# A minibinder for a Nudix domain protein from Rhodobacterales

The target, a Nudix domain protein from Rhodobacterales: MIKQLPISIPGARKGDVRSQFAALCYRVRRGKVQVLLITSRGSKRWIVPKGWPMNGQTPAKAALQEAWEEAGVTGRSVGGCLGVYSYDKTLPDKQVIPVVVLLYPVEVKALAKKFPEAGQRRRKWVSRKKAMKMVSEPELGRLIRDFDPRAGVTPDKNGAA

The starting binder: MLSAEEMRREIARLYEKYKRKAERLGISLRSSSASSDASLRRSLREMRRAFVRLLRQDPRRATRVFTGFMRDSDFEAFFILVMVYLQ

Predicted starting complex, target first:
């Protein structure tokens, strides 16, 4: 199946679901998975980097680009979509529309000090369990909880506790 | 690369697969033939509208259903193809 088609998605109008692509930015330190959360600019809620589709980019590349712009992440896309979550967006006319967010894993190589939104958001490394409690969307929390980039790569070390 | 006709046939095949899965989950779809470009586009737009209705009615259920579909790599490919096809 074709998984890496570049997409071009102009803005949608009435009756359409709107989609965003998000990055679950992670690192593995001393055998433990940590994820990077950032604050939203308005309400200061803990979220993952996310944004609208970008012309000529795959969803995974768009998520990586947002991780750079919003969190100063340099790294690489790893694998396919982990799943989806949603949130409601209230428009100026009080209409509420659903936004569906597709989540892609990003392995973090480094965090830059200078990047497009530096100073506008806080960044915090947290465990998956803590991240699950910090994010507002229950399905995002579940996706973070269930994310294990170590699975299938490192052989099981039976007997060593 | 797929020709335009091959792409339409592949999207139609995947549409029928995921229409049946959606219906087993109680997501009502107004079905029509996907034998022409126009009829396939109408069917795909109806599938999208049905999902939007589910999101508005029960967003937790809708996202769990969608996440389940996205674990199937064929569904992820279908979703991306439909985005391109409906442009």
């Amino acid at each position: 199946m074709i998984k890496q088609l570049p997409i071009s998605i102009p803005g949608a109008r009435k009756g359409d679901v709107r989609s965003q692509f998000a990055a679950l930015c992670y690192r593995v330190r001393r055998g433990k998975v940590q994820v990077l959360l950032i604050t939203s600019r308005g309400s200061k809620r803990w979220i993952v980097p996310k944004g609208w589709p970008m012309n000529g980019q795959t969803p995974a590349k768009a998520a990586l680009q947002e991780a750079w712009e919003e969190a100063g992440v340099t790294g690489r896309s790893v694998g396919g979509c982990l799943g989806v979550y949603s949130y409601d967006k209230t428009l100026p006319d009080k209409q509420v529309i659903p936004v569906v967010v597709l989540l892609y894993p990003v392995e973090v190589k480094a965090l830059a000090k200078k990047f497009p939104e530096a100073g506008q958001r806080r960044r915090k490394w947290v465990s998956r369990k803590k991240a699950m409690k910090m994010v507002s969307e229950p399905e995002l929390g579940r996706l973070i909880r269930d994310f294990d980039p170590r699975a299938g790569v490192t052989p099981d070390k039976n007997g060593a506790a | 690369m797929l020709s335009a006709e091959e792409m339409r046939r592949e999207i139609a095949r995947l549409y029928e697969k995921y229409k049946r899965k959606a219906e087993r989950l109680g997501i009502s779809l107004r079905s029509s033939s996907a034998s022409s470009d126009a009829s396939l586009r109408r069917s795909l737009r109806e599938m999208r509208r049905a999902f939007v209705r589910l999101l508005r009615q029960d967003p937790r259920r809708a996202t769990r259903v969608f996440t389940g579909f996205m674990r199937d790599s064929d569904f992820e490919a279908f979703f991306i193809l439909v985005m391109v096809y409906l442009q």

All structures and binding outcomes described here are computer predictions, not measurements.

## Helices 2 to 4 and the target's strands

What happens when the starting binder, the first template, takes Phe66Asp in helix 3 with Ala77Val and Met83Arg in helix 4?

Predicted affinity falls sharply, and the mutant cannot be placed reliably on the target. In the template, Phe66 rests on the target's Val84, Met83 lies against its Ile7 and Phe21, and Ala77 only grazes its Ile2. Putting charges on two greasy patches is a likely cause, though no single mutation can be blamed.

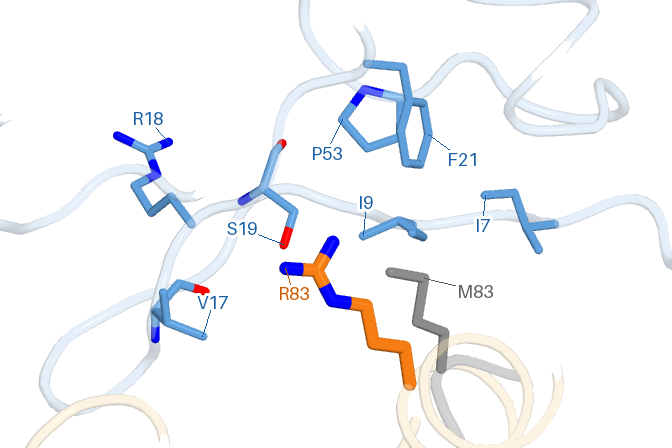
Met83Arg overlaid on the template's pose near the target's Ile7 and Phe21, with the old side chain gray, the new one orange and target residues blue. Only one of the repeated predictions is pictured each time, with dashes for its possible hydrogen bonds; the text follows the consensus of the predictions, so the two can differ.

How does Arg48Tyr, in helix 2, compare with the template?

Computed binding is essentially unchanged. Arg48 forms a salt bridge with the target's Asp16, whereas the tyrosine leans on the target's Val17 and the binder shifts. Binder Arg45 takes over Asp16, Arg56 pairs with the target's Asp88, and Phe51 reaches the target's Val84. Meanwhile, binder Thr63 leaves the target's Tyr85, and Thr67 lets go of its Gly83 and Val84. Gains and losses seem to cancel, and the mutation is not kept.

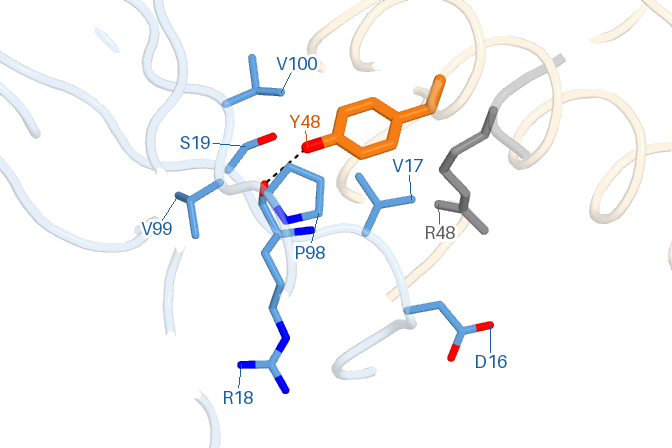
Arg48Tyr beside the target's Asp16, Val17 and Arg18.

What does Glu76Lys do in helix 4?

It is expected to reduce affinity greatly. Glu76 hydrogen-bonds to the target's Tyr104 and to the backbone of its Cys81, while the mutant has no dependable pose. A carboxylate accepts hydrogen bonds and lysine's charged amine donates them, so the site probably needs an acceptor. Glu76 stays.

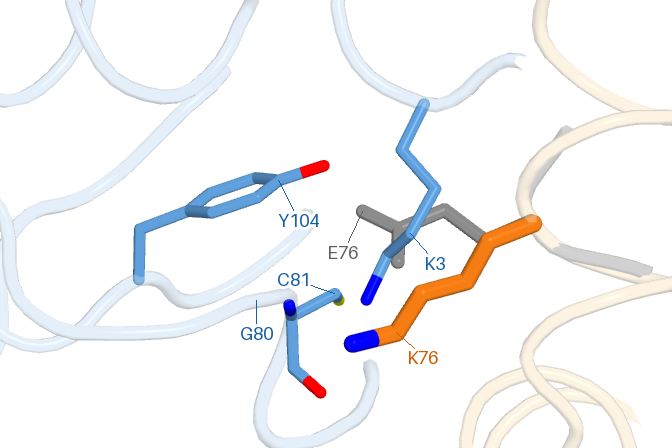
Glu76Lys overlaid on the template's pose, with the target's Lys3, Cys81 and Tyr104.

## The sheet face and the Tyr104 site

What follows from Thr63Ala, in helix 3?

The mutant is predicted to bind more weakly, and its position on the target is uncertain. Thr63 sits against Tyr85 and Ser86 in a target strand. Alanine lacks both the methyl and the hydroxyl branch of threonine, and presumably cannot fill that space.

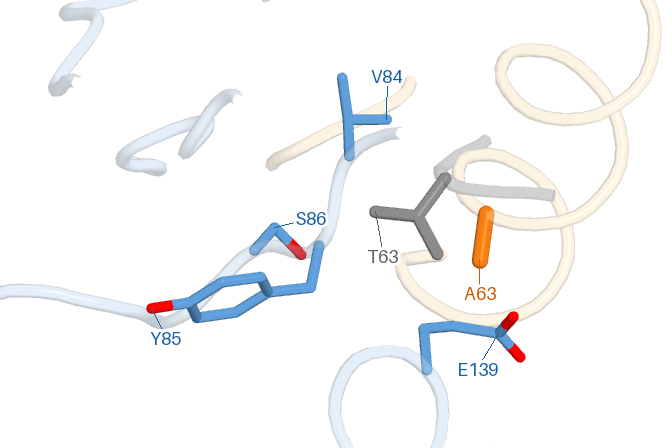
Thr63Ala overlaid on the template's pose, next to the target's Val84, Tyr85 and Ser86.

And Leu55Ala, in helix 2?

Computed binding goes down steeply, with no trustworthy pose. Leu55 covers the nonpolar ring of the target's Pro98. Trimming it to a methyl group likely removes hydrophobic packing that holds this helix to the sheet. The template keeps its leucine.

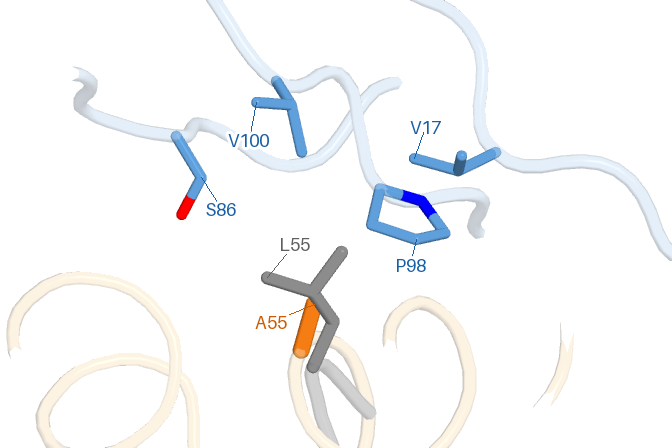
Leu55Ala overlaid on the template's pose, facing the target's Val17, Pro98 and Val100.

How does helix 4 respond to Glu76Trp?

The mutation is predicted to be severely damaging, and no clear binding arrangement emerges. Tryptophan offers a broad surface but no good acceptor to replace glutamate at the target's Cys81 and Tyr104. As with lysine, the missing carboxylate may be the problem.

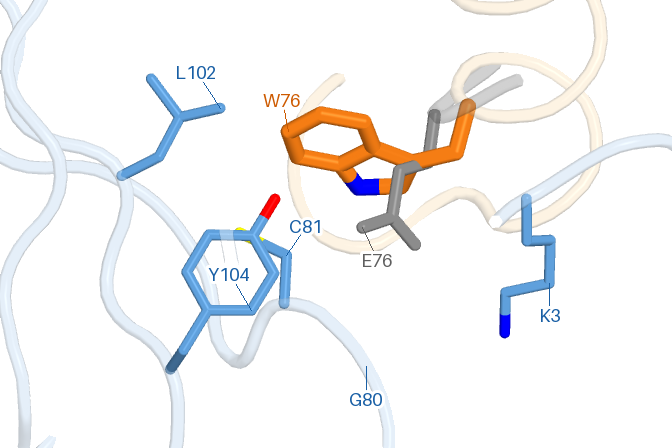
Glu76Trp overlaid on the template's pose, near the target's Cys81, Leu102 and Tyr104.

What comes of combining Arg48Tyr and Leu55Tyr in helix 2 with Arg64Ser in helix 3?

Predicted affinity falls, and the pose is unreliable. The mutant gives up Arg48's salt bridge to the target's Asp16, replaces the leucine on the target's Pro98, and removes a positive charge near the target's Arg142. Arg48Tyr alone makes little difference to this template, and easing a repulsion should help, so Leu55Tyr is a reasonable but unproven suspect.

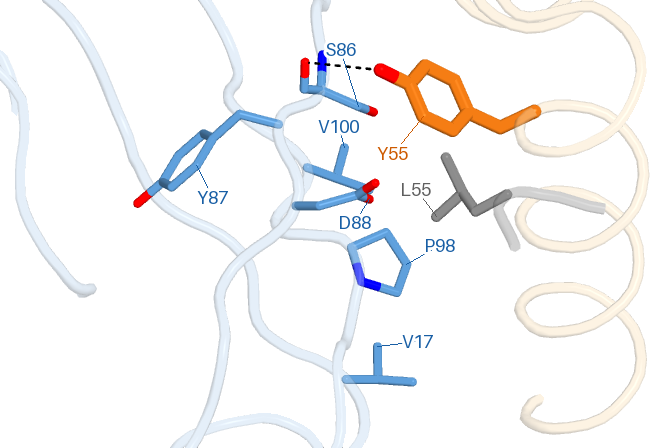
Leu55Tyr among the target's Val17, Ser86, Pro98 and Val100.

What if helix 3 carries Thr63Tyr, Thr67Val and Met70Ile together?

This mutant is predicted to bind far more weakly and finds no convincing pose. In the template, Thr63 touches the target's Tyr85 and Ser86, Met70 touches its Cys81, and Thr67 lies over its Gly83 while hydrogen-bonding to its Val84 backbone. Valine cannot make that bond, tyrosine may be too large, and isoleucine is stiffer than methionine. Any of these could contribute.

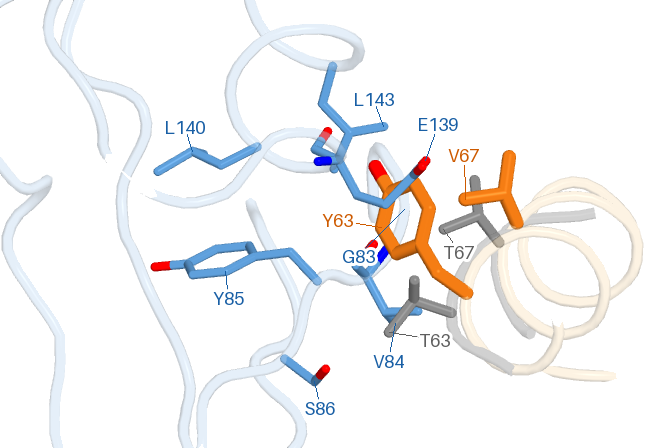
Thr63Tyr and Thr67Val overlaid on the template's pose, along the target's Gly83, Val84, Tyr85 and Ser86.

Where does Glu76Tyr leave the binder?

Predicted affinity again drops a long way, with no settled pose. Tyrosine can hydrogen-bond, but its neutral hydroxyl on a rigid ring is probably a poor stand-in for the carboxylate facing the target's Cys81 and Tyr104. Lysine, tryptophan and tyrosine all point to a preference for glutamate here.

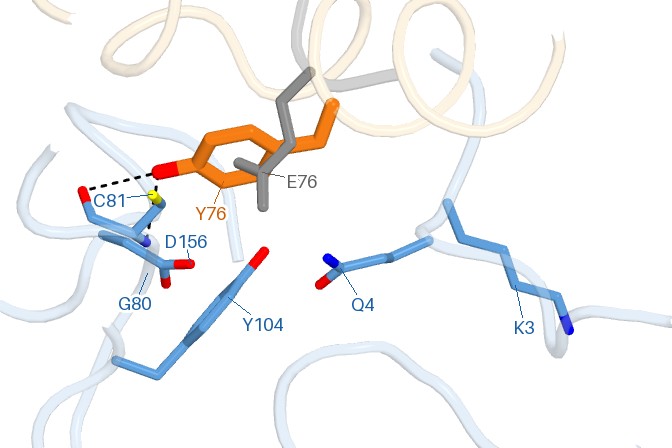
Glu76Tyr with the target's Gln4, Cys81 and Tyr104.

How do Arg56Phe, Thr63Val and Val84Trp, in helices 2, 3 and 4, fare as a set?

They are expected to reduce affinity, and the mutant's placement is doubtful. In the template, Arg56 has no lasting target contact, Thr63 meets the target's Tyr85 and Ser86, and binder Val84 meets the target's Ile7. Losing the threonine hydroxyl or crowding Ile7 with tryptophan could matter, but the effects cannot be separated. The starting binder remains the template.

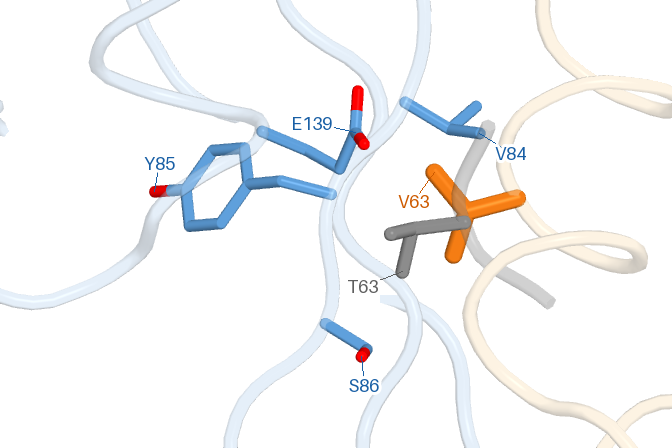
Thr63Val beside the target's Val84, Tyr85, Ser86 and Glu139.

## Around the target's Arg142 and Ser19

What is the effect of Arg60Glu, in helix 3?

The mutant is predicted to bind more tightly. Arg60 sits close to the target's Arg142, positive against positive, whereas glutamate nestles against it and forms a salt bridge. Turning repulsion into attraction is the likely benefit. Elsewhere, binder Phe79 gains contact with the target's Ser19, and Glu76 loses its bond to the target's Cys81 backbone, which thus appears dispensable. This mutant becomes the template.

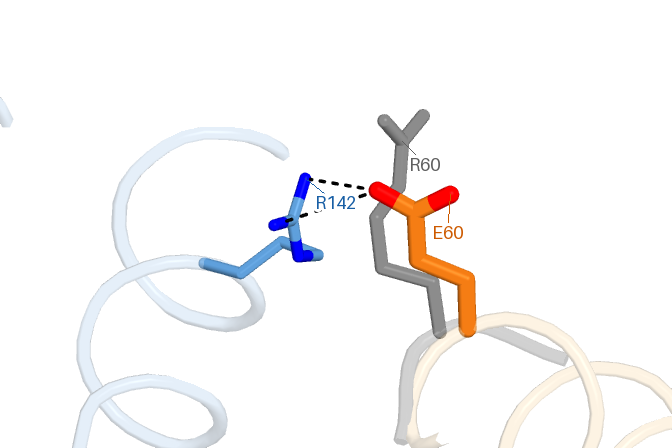
Arg60Glu and the target's Arg142, with the previous binder overlaid on the new pose.

What does Phe79Tyr, in helix 4, do to this template?

Predicted affinity rises markedly. Phe79 lies against the target's Ser19 and Leu102. Tyrosine keeps that packing and adds a hydrogen bond to Ser19. The hydroxyl probably satisfies a polar group beside a hydrophobic patch without sacrificing the ring's fit. Tyr79 joins Glu60 in the template.

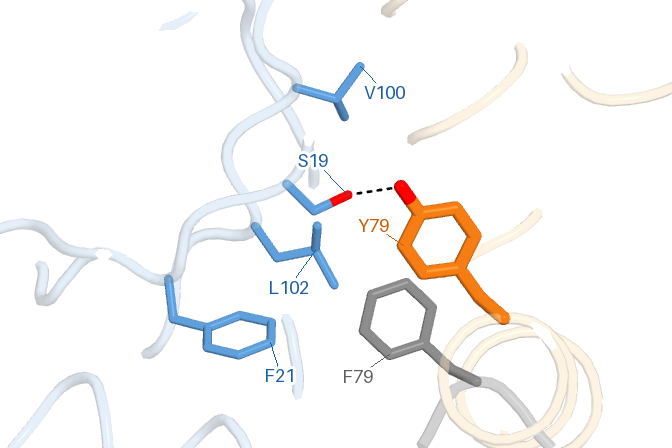
Phe79Tyr with the target's Ser19, Phe21, Val100 and Leu102.

## Helix 2 and the target's Val17, Pro98 and Val100

How does Arg48Tyr behave alongside Glu60 and Tyr79?

This time computed binding goes down heavily. Arg48 has no persistent target contact in this template, while the tyrosine touches the target's Val17 and Val100 and hydrogen-bonds to its Arg18 backbone. The binder shifts again, with Arg45, Phe51 and Arg56 gaining the same partners as before. However, Leu55 leaves the target's Pro98, and Thr63 leaves its Val84 and Tyr85. The shift may cost more now that there is a better fit to disturb, so Arg48 stays.

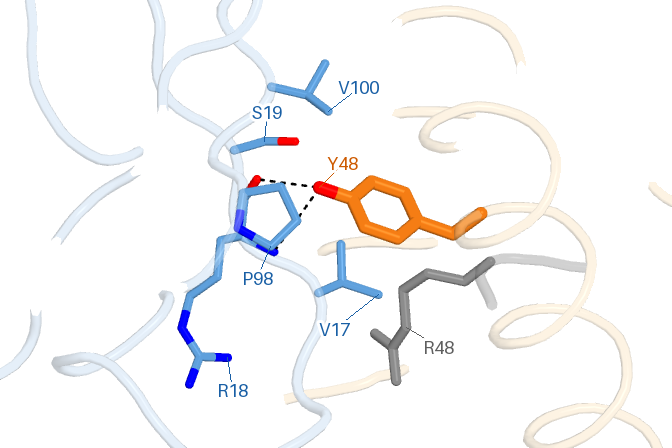
Arg48Tyr near the target's Val17, Arg18 and Val100.

What about Leu55Phe?

It is expected to reduce affinity. Leucine touches the target's Pro98, and phenylalanine extends that contact to its Ser86 and Val100, while binder Met70 gains the target's Val84. These added contacts do not explain the decline. Together with the alanine and tyrosine mutants, the result suggests that leucine's size and shape suit this spot, and it is retained.

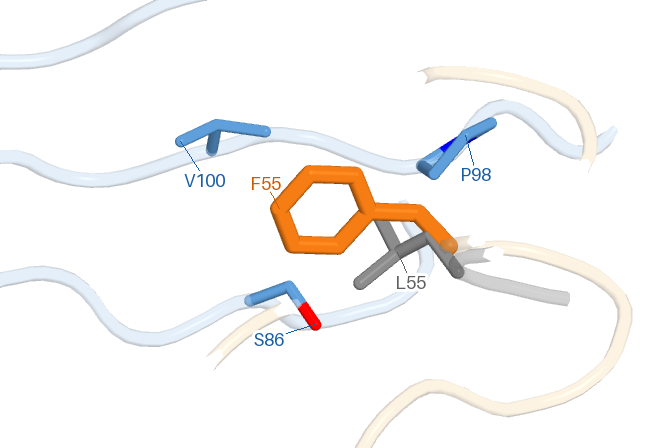
Leu55Phe against the target's Ser86, Pro98 and Val100.

## Helix 1, the helix 3 face and the periphery

Does Ala4Pro, in helix 1, make a difference?

It is predicted to be tolerated, with no appreciable change. Neither residue makes a steady contact with the target, and proline is often accommodated near the start of a helix. The template keeps Ala4.

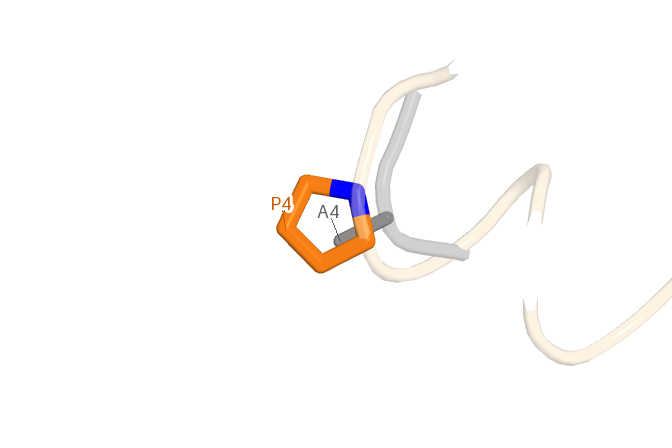
Ala4Pro with the previous binder overlaid on the new pose and no target residue close enough to draw.

What results from Thr63Ser?

The mutant is predicted to bind much more weakly. Thr63 now packs against the target's Val84, Tyr85 and Glu139, but serine only brushes Val84. Binder Leu55 also loses the target's Pro98 and Met70 loses its Leu102, although Leu81 picks up its Leu5. Serine retains the hydroxyl, so the methyl group appears important. With the alanine, valine and tyrosine mutants also faring poorly, the last two alongside other mutations, threonine seems the closest fit and stays.

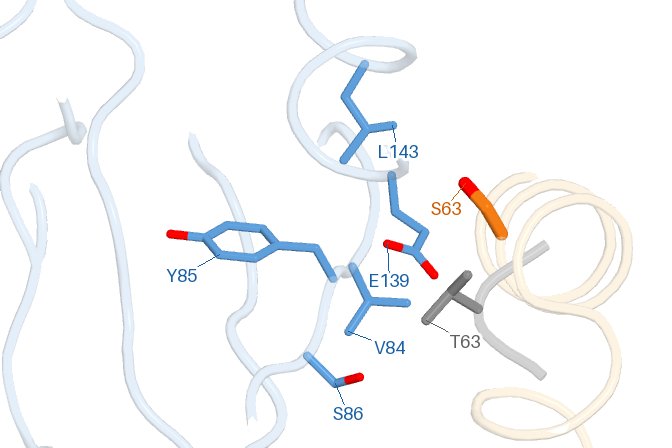
Thr63Ser beside the target's Val84, Tyr85 and Glu139.

What happens with Ser32Gly and Leu86Ala, both in binder loops, plus Tyr85Ala in helix 4?

The combination is predicted to be advantageous and is carried forward. None of these positions touches the target consistently, before or after. Elsewhere, binder Met7 meets the target's Ile2, Arg48 regains its salt bridge to the target's Asp16, and Leu55 moves from the target's Pro98 to its Val100, while Thr63 loses the target's Glu139. The effect is presumably indirect, perhaps through how the helices settle, and cannot be assigned to one mutation.

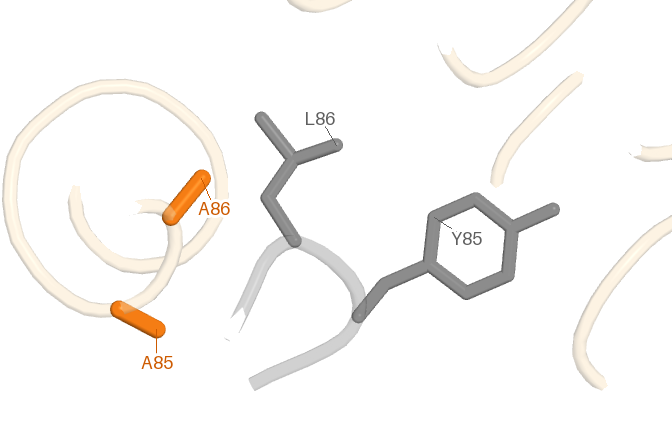
Tyr85Ala and Leu86Ala with the previous binder overlaid on the new pose and no target residue close enough to draw.

## What the target asks of a binder

The best design carries Ser32Gly, Arg60Glu, Phe79Tyr, Tyr85Ala and Leu86Ala. It has a confidently modelled interface and is predicted to bind far more tightly than the starting binder.

Its sequence: MLSAEEMRREIARLYEKYKRKAERLGISLRSGSASSDASLRRSLREMRRAFVRLLRQDPERATRVFTGFMRDSDFEAFYILVMVAAQ

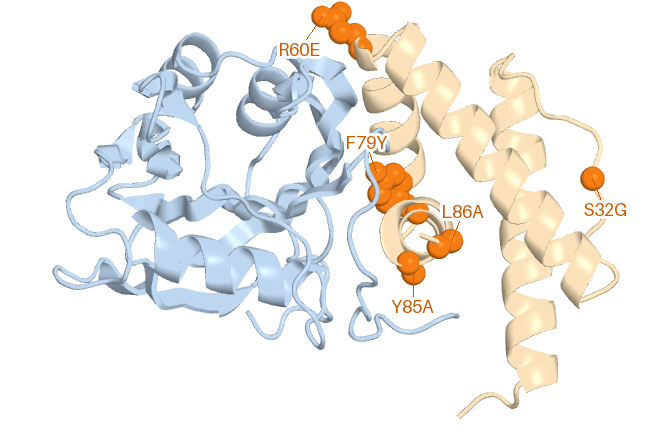
The whole final complex, with the target pale blue, the binder pale orange and the side chains that differ from the start as orange spheres.

The predictions favor close nonpolar packing across the target's strands and nearby loops. Binder Leu55 covers the target's Val17 and Val100, Phe66 its Val84, Met70 its Cys81, Gly83 and Leu102, and Ile80 its Ile7, Phe21 and Pro59. Small, branched Thr63 fits along the target's strand from Val84 to Ser86.

They also favor well-placed polar groups: binder Tyr79 bonding to the target's Ser19, Glu76 to its Gln4 and Tyr104, Thr67 to its Val84 backbone, and Arg48 to its Asp16. Glutamate is preferred to arginine at binder position 60, although its salt bridge to the target's Arg142 does not persist in the final model.

The computed results argue against shrinking Thr63 or Leu55, making position 55 or 48 aromatic, and replacing Glu76 with a basic or aromatic residue. Charges at binder positions 66 and 83 also look risky, though they appear only in a combined mutant. Extra contacts alone are a poor guide, especially when making them pulls helix 3 away from the target's strand.